Antibody Fv design against Arabidopsis GNAT10

The surface of interest on chloroplastic GCN5-related N-acetyltransferase 10 (GNAT10), from Arabidopsis thaliana, takes in a loop rich in arginine and lysine, neighbouring helices with both polar and hydrophobic side chains, and short stretches of strand and loop. The binder is an antibody Fv. All structures here are predicted, and every outcome is computed from their interfaces rather than measured.

Target sequence: CASTESLTSLTQNNAAEIELKYLVSQHGWDVRRLNRDDEDEIRRVSLVQAEAFHIPLALFDDFFFMFFQAEVLSALLYKLKNSPPDRYACLVAEQTSETETLSSSSVVGVVDVTAQTESSVLRYFPGVEEYLYVSGLAVSKSQRRKKMASTLLKACDVLCYLWGFKLLALRAYEDDAAARNLYSNAGYSVVETDPLWTSTWIGRKRRVLMSKRFS

Starting design: VH: EVQLVESGGGLVQPGGSLRLSCAASGFTFDDYYIHWVRQAPGKGLEWVAYISSSGSYTYYADSVKGRFTISADTSKNTAYLQMNSLRAEDTAVYYCAREWELPDAFDIWGQGTLVTVSS VL: DIQMTQSPSSLSASVGDRVTITCRASQSISSYLAWYQQKPGKAPKLLIYAASSLQSGVPSRFSGSRSGTDFTLTISSLQPEDFATYYCQQSYSTPYTFGQGTKVEIK

The two are predicted to dock like this:
Amino acid sequence: CASTESLTSLTQNNAAEIELKYLVSQHGWDVRRLNRDDEDEIRRVSLVQAEAFHIPLALFDDFFFMFFQAEVLSALLYKLKNSPPDRYACLVAEQTSETETLSSSSVVGVVDVTAQTESSVLRYFPGVEEYLYVSGLAVSKSQRRKKMASTLLKACDVLCYLWGFKLLALRAYEDDAAARNLYSNAGYSVVETDPLWTSTWIGRKRRVLMSKRFS
Amino acid sequence: EVQLVESGGGLVQPGGSLRLSCAASGFTFDDYYIHWVRQAPGKGLEWVAYISSSGSYTYYADSVKGRFTISADTSKNTAYLQMNSLRAEDTAVYYCAREWELPDAFDIWGQGTLVTVSS
Amino acid sequence: DIQMTQSPSSLSASVGDRVTITCRASQSISSYLAWYQQKPGKAPKLLIYAASSLQSGVPSRFSGSRSGTDFTLTISSLQPEDFATYYCQQSYSTPYTFGQGTKVEIK
């Protein structure tokens, strides 16, 4: 059985004419949920994520293990198996074409969206009990600067609306100007920078918490 | 200096055809999308179509779909709008404009070229 | 298609006045909104992108803000060169759409 509650939920709750199959279709990119029943697609997604870790735009949640695609794949399978369909989605981007090719090799960008309740974020948003966290934004190196990342972020907005959340959040390294510009142009604002002493005394890079509110 | 220059406008009868050109200078078409936006006399702005500089993706407003075709010649750094089956309501100044992923807006516009479709 | 409704359609103001123009989207567009200025016989000029970010070279008297689906362009102290027509434009989804324009005239 290939039916999932998240697919059913999206089609049932979609009042906009944005798509019958896709969350967003713009600029030559189609963005949809990962097909969890397609092993080849899951492997392709894990490869895109693993390869992006070598790229300056591998944006947050340290993946130290550049050659551990198996660990990336295992984490993806765990999330797909163990997360409710309206609280986690792996979004994939593929190139728009007249002849829809369903090959897993068509996936060239990915992003994870997860419902969270972490106090490290919620303390800045009185009255908000949960939010969607954007992580793992990865774009195939050959397809950079062609609006794929921004199209993936627009799809996160669509899910936020469809799932009834009021807040999107993410983290980017303070010194990653390209990522910060991408998120700023997408409507994210800086909420908090890690304390200066954590980078100086602990030896780790500082991150910024960024957020985007709806309504 | 970064510029877009439109040309090819003029007077045409209903049902006729016309091809507009949008020549870029001071930058290459690399990762840019080129848009056409039109403005009827005394009216507001209406988005018409866009193309990536490589020509790999195009999209059209419903009002022109099937009649207009956007294309690009990267060797000439020029985009084109082929307008067929022209109607009186297509009378407008046609602007080309540049868009890049950041900002998600039209940062450079041409001066415009007038197309008049008289019955 | 996303409709963008501007108000007012025209206004009269004196140099030095604070001017506010609003634009309402027919659905959520997040912060994917730009403001343009157009003078007679000229092409539009980008003022604001991403709802509130000031384009390079644009005077700081221009500002943009967002509240839900309502967007506001503010000119804090109107100057003689600011008499023009202003348009909002959503870039959230294709087809991109513009508001109908707001003409700012000398009182």

Binder residues carry H: for the heavy chain or L: for the light chain, and residues without a prefix belong to the target. Numbering runs sequentially along each chain. Each round is compared with the template, the best design so far. The first template is the starting design, which has no reliable placement on the target.

In round 1, the H:Y33W + L:S30V mutant is predicted to bind just as poorly as the template. The substitutions enlarge an aromatic ring in CDR-H1 and replace a small polar side chain in CDR-L1 with a hydrophobic one. Neither design docks convincingly, so there are no trustworthy contacts to compare, and the template stays.

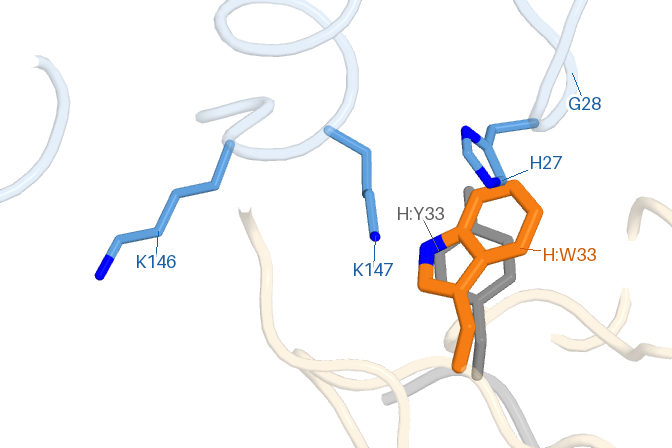
H:Y33W is shown with the old side chain in gray, the new one in orange, and target His27, Gly28, Lys146 and Lys147 in blue. Only one of the repeated predictions is pictured each time, with dashes for its possible hydrogen bonds; the text counts only contacts that most of the models share.

In round 2, after H:S52D + L:S91Y + L:S93D, the predicted interaction remains equally poor. New carboxylates in CDR-H2 and CDR-L3 could in principle complement a basic surface, but together with the added tyrosine they yield no dependable binding mode. None is kept.

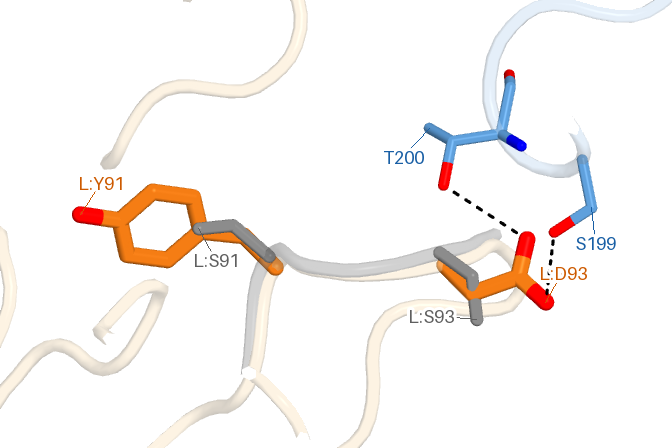
L:S93D and L:S91Y are shown with target Ser199 and Thr200, the old binder superimposed on the new pose.

With H:D30S + H:L102F in round 3, the binder is expected to grip the target as poorly as before. Removing a charge from CDR-H1 and adding an aromatic ring to CDR-H3 leaves its placement uncertain, and the pair is dropped.

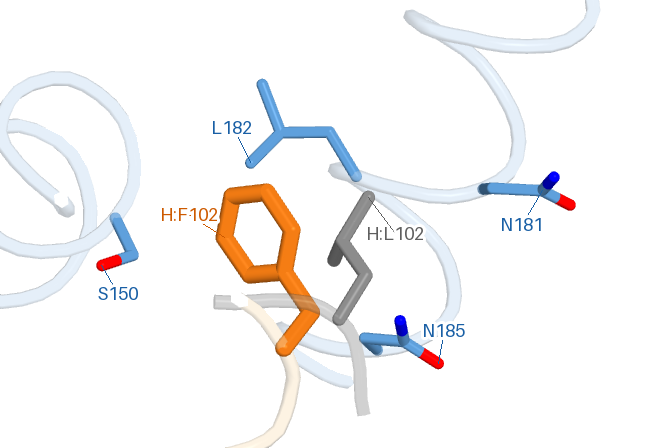
H:L102F is shown with target Ser150, Asn181, Leu182 and Asn185.

In round 4, the H:D30S + L:S91Y mutant is predicted to bind no more avidly than the template. The same charge removal, now paired with a bulkier CDR-L3, again gives no settled complex. The starting design remains the template.

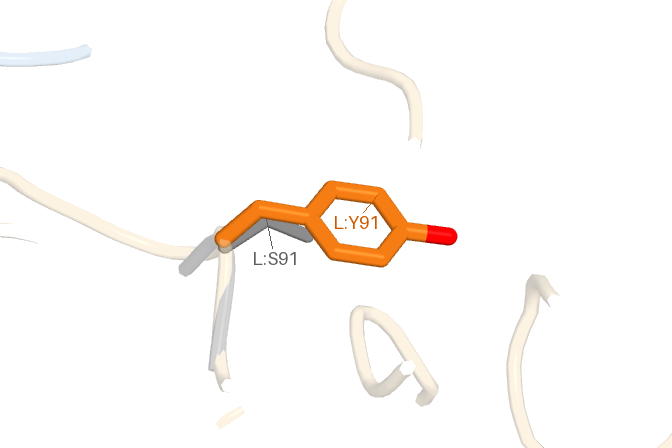
L:S91Y is shown with the old binder superimposed on the new pose and no target residue near enough to draw.

In round 5, due to H:D30S + H:Y33W, the predicted interaction is greatly reinforced. A defined complex appears, in which H:Trp33 lies against His27, Lys146 and Lys147 and hydrogen-bonds to the backbone of Arg145. An indole suits this spot, offering a broad face to the histidine ring and lysine methylenes, and an NH to the backbone. H:Ser30 makes no lasting target contact. Each substitution has already appeared with other partners without benefit, so the two may depend on each other, although the contacts do not explain the serine's part. This design becomes the template.

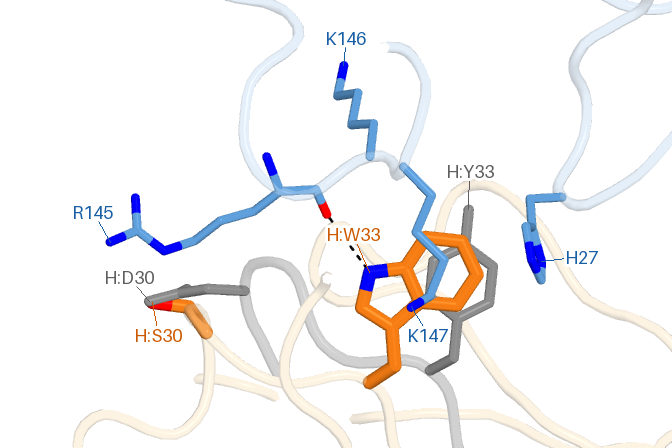
H:Y33W and H:D30S are shown with target His27, Arg145, Lys146 and Lys147.

With H:W33Y + H:S52Y in round 6, the binder is expected to grip the target far worse. It no longer docks reliably. Losing the indole against the basic loop is a likely cause, but the larger side chain in CDR-H2, where H:Ser52 has no persistent target contact, could also interfere. Both substitutions are discarded.

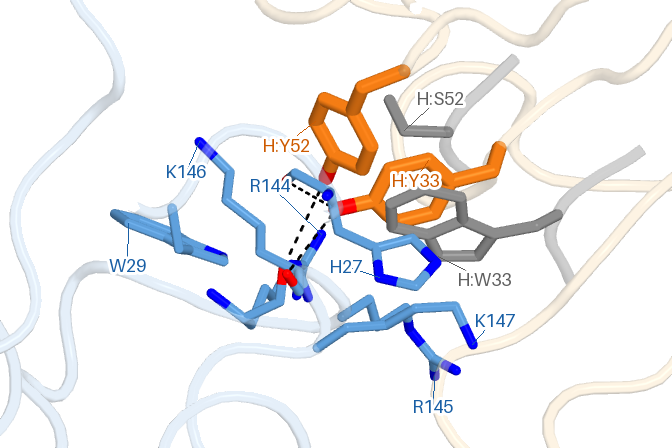
H:W33Y and H:S52Y are shown with target His27, Trp29, Arg144, Arg145, Lys146 and Lys147.

In round 7, the H:W33Q mutant is predicted to bind far less avidly than the template. This single substitution is enough to lose the defined complex. Glutamine can still donate a hydrogen bond, which suggests that the broad aromatic surface against His27, Lys146 and Lys147 is what the template relies on. H:Trp33 stays.

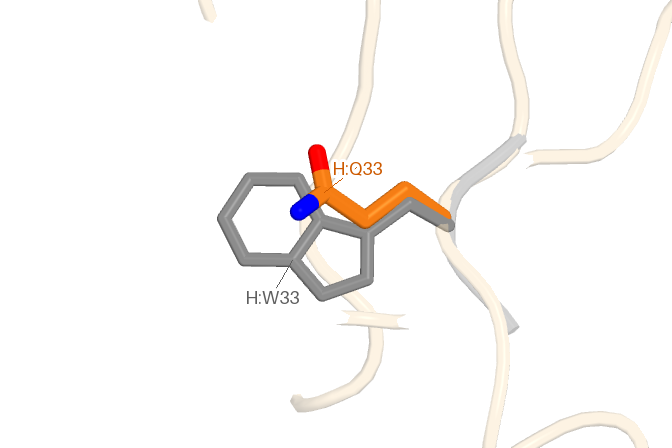
H:W33Q is shown with the old binder overlaid on the new pose and no target residue within drawing distance.

In round 8, due to H:W33Y + H:Y59S, the modelled interaction is severely undermined. The binder's position again becomes uncertain. H:Tyr59 in CDR-H2 does not consistently touch the target, so the missing tryptophan is the simpler explanation, though an indirect role for H:Tyr59 cannot be excluded. The template is unchanged.

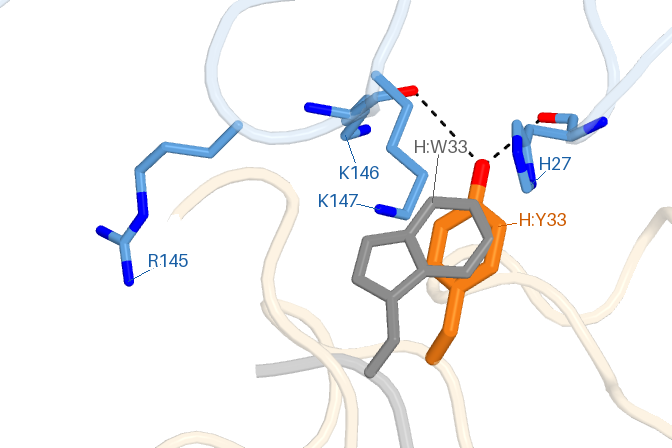
H:W33Y is shown with target His27, Arg145, Lys146 and Lys147.

With L:Y92W + L:S93D in round 9, the binder is expected to grip the target far better. In CDR-L3, L:Trp92 retains the backbone hydrogen bonds that the tyrosine makes to Gln26 and Lys154, and now also rests on the helix face formed by Lys154, Asp157 and Val158. L:Asp93 hydrogen-bonds to Gln26, which the serine only grazes. CDR-L1 engages too: L:Ser28 meets Tyr161, the L:Ser30 backbone hydrogen-bonds to that tyrosine, and L:Ser31 bonds to the Ala186 backbone. The larger ring and the carboxylate plausibly seat the light chain more fully, but their shares cannot be separated. Both enter the template.

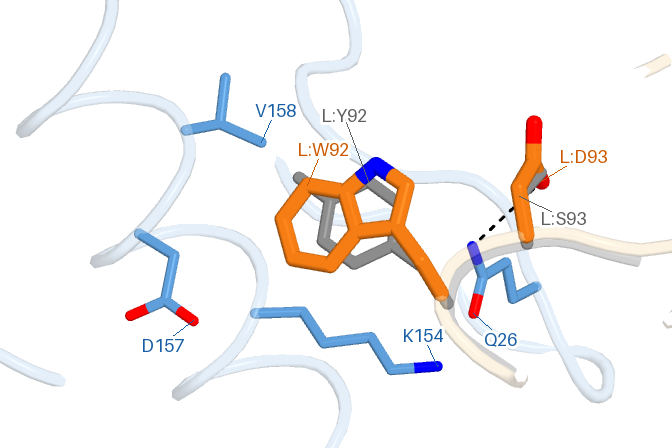
L:Y92W and L:S93D are shown with target Gln26, Lys154, Asp157 and Val158.

In round 10, the H:L102M + L:Y32W mutant is predicted to bind about as avidly as the template. H:Met102 keeps the leucine's packing against Ser150, Leu182 and Asn185 and reaches Ala149, Leu153 and Ala186, but the hydrogen bond from its backbone to Asn185 is lost. In CDR-L1, L:Trp32 keeps the tyrosine's contact with Lys154, adds Ser150 and Ala186, and hydrogen-bonds to Asp157. The light chain also picks up Cys1, Thr4 and Phe214. The contacts do not explain why this wider footprint brings no gain, and the pair is not adopted.

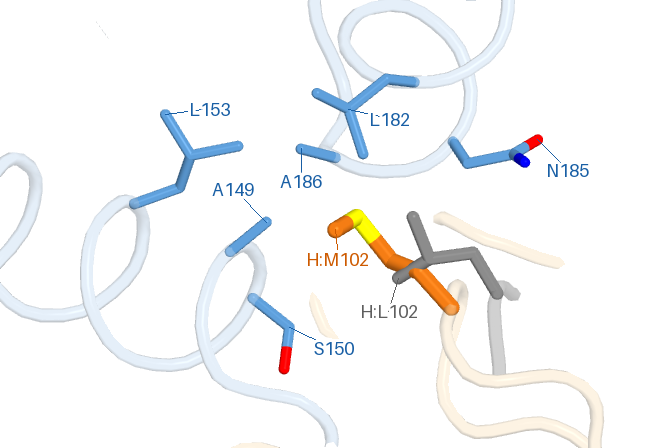
H:L102M is shown with target Ala149, Ser150, Leu153, Leu182, Asn185 and Ala186.

In round 11, due to H:W33Y + H:L102M + L:A34N, the predicted interaction is undermined. H:Tyr33 touches Lys147 and bonds to the Lys146 backbone, but lacks the tryptophan's packing against His27 and Lys146. H:Met102 retains only Leu182 of the leucine's partners, and L:Asn34, like the alanine, makes no stable target contact. H:Glu101 shifts from Lys147 to Asn185, and L:Ser28 leaves Tyr161. The smaller ring may again be responsible, though nothing here isolates it. The template stands.

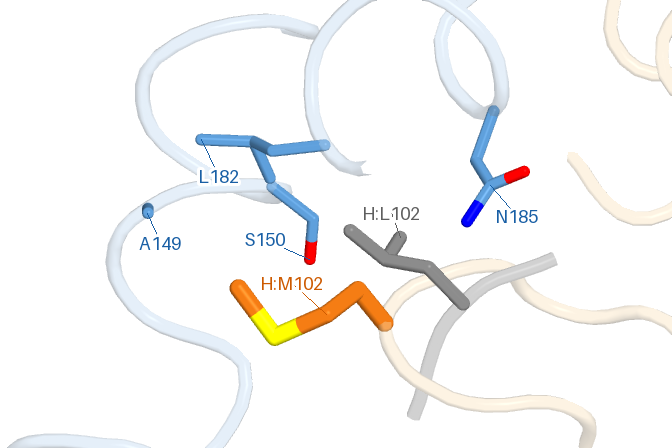
H:L102M is shown with target Ala149, Ser150, Leu182 and Asn185.

With H:L102M + H:D104E + L:S28T + L:S31T in round 12, the binder is expected to grip the target slightly better. H:Met102 gains Ala186 while giving up the backbone hydrogen bond to Asn185. Also in CDR-H3, H:Glu104 preserves the aspartate's salt bridge to Lys154 but trades the one to Lys147 for a hydrogen bond to Ser150. L:Thr28 meets Tyr161 as the serine does. L:Thr31 keeps its hydrogen bonds to Lys212 and the Ala186 backbone and adds packing against Gly187 and Lys212, presumably through its extra methyl group. The small gain cannot be assigned to any one substitution, and all four are carried forward.

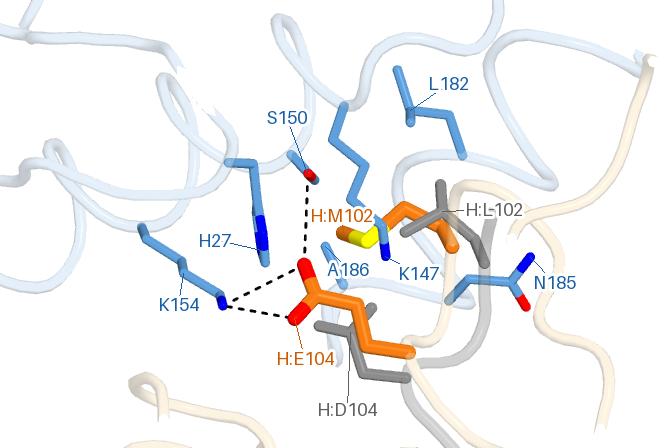
H:L102M and H:D104E are shown with target His27, Lys147, Ser150, Lys154, Leu182, Asn185 and Ala186.

In round 13, the H:Y50L mutant is predicted to bind much as the template does. H:Tyr50 in CDR-H2 both presses against His27 and hydrogen-bonds to it, whereas leucine only brushes it. L:Tyr96 also loses His27, and the L:Ser30 backbone loses Tyr161. New contacts may compensate: H:Asp31 meets Arg145, while H:Tyr57 and H:Glu101 bond to the backbones of His27 and Lys147, respectively. The template keeps its tyrosine.

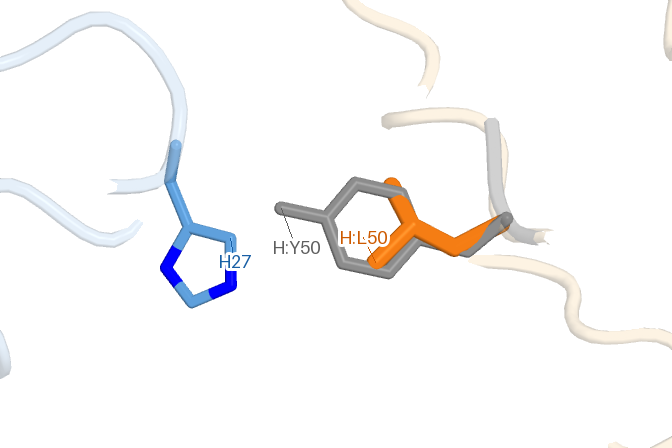
H:Y50L is shown with target His27.

In round 14, due to L:S30K, the computed interaction is sharply undermined. L:Ser30 hydrogen-bonds to Asp157 and Lys212, and through its backbone to Tyr161. Lysine lies against Asp157 and Phe214 but makes none of these bonds and forms no salt bridge. L:Thr28 loses Tyr161, and H:Glu101 moves from Arg145 to the backbone of Met148, Ala149 and Ser150. A long, positive side chain probably fits badly in a compact polar site that already holds Lys212. The substitution is discarded.

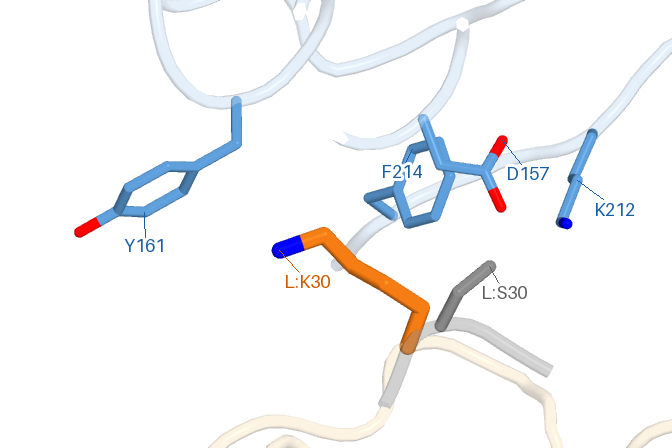
L:S30K is shown with target Asp157, Tyr161, Lys212 and Phe214.

The best design overall comes from round 12 and carries H:D30S + H:Y33W + H:L102M + H:D104E + L:S28T + L:S31T + L:Y92W + L:S93D. Its interface is modelled with confidence, and it is predicted to bind far better than the starting design.

Final design: VH: EVQLVESGGGLVQPGGSLRLSCAASGFTFSDYWIHWVRQAPGKGLEWVAYISSSGSYTYYADSVKGRFTISADTSKNTAYLQMNSLRAEDTAVYYCAREWEMPEAFDIWGQGTLVTVSS VL: DIQMTQSPSSLSASVGDRVTITCRASQTISTYLAWYQQKPGKAPKLLIYAASSLQSGVPSRFSGSRSGTDFTLTISSLQPEDFATYYCQQSWDTPYTFGQGTKVEIK

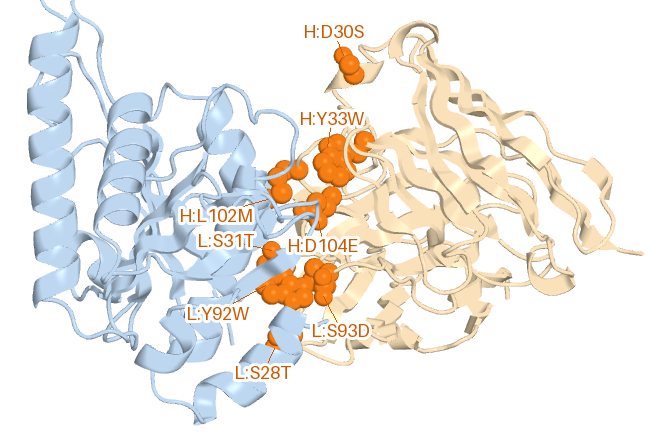
The whole final complex is shown with the target in pale blue, the binder in pale orange, and side chains that differ from the start as orange spheres.

On this target, the predictions favor a tryptophan on each chain. H:Trp33, against His27 and the Arg145 to Lys147 loop, has the firmest support, always in the company of H:Ser30. L:Trp92 covers Lys154, Asp157 and Val158, and is supported jointly with L:Asp93 at Gln26. In the favored CDR-H3, acidic H:Glu99 and H:Glu104 pair with Lys147 and Lys154, while methionine or leucine at H:102 lies against Leu182 and Asn185. In CDR-L1, the predictions favor small hydroxyl-bearing side chains facing Asp157, Tyr161 and Lys212, above all L:Ser30. They tolerate leucine at H:50, and they do not always reward added contacts. They disfavor replacing H:Trp33 with glutamine or, in the combinations tried, tyrosine, and placing lysine at L:30.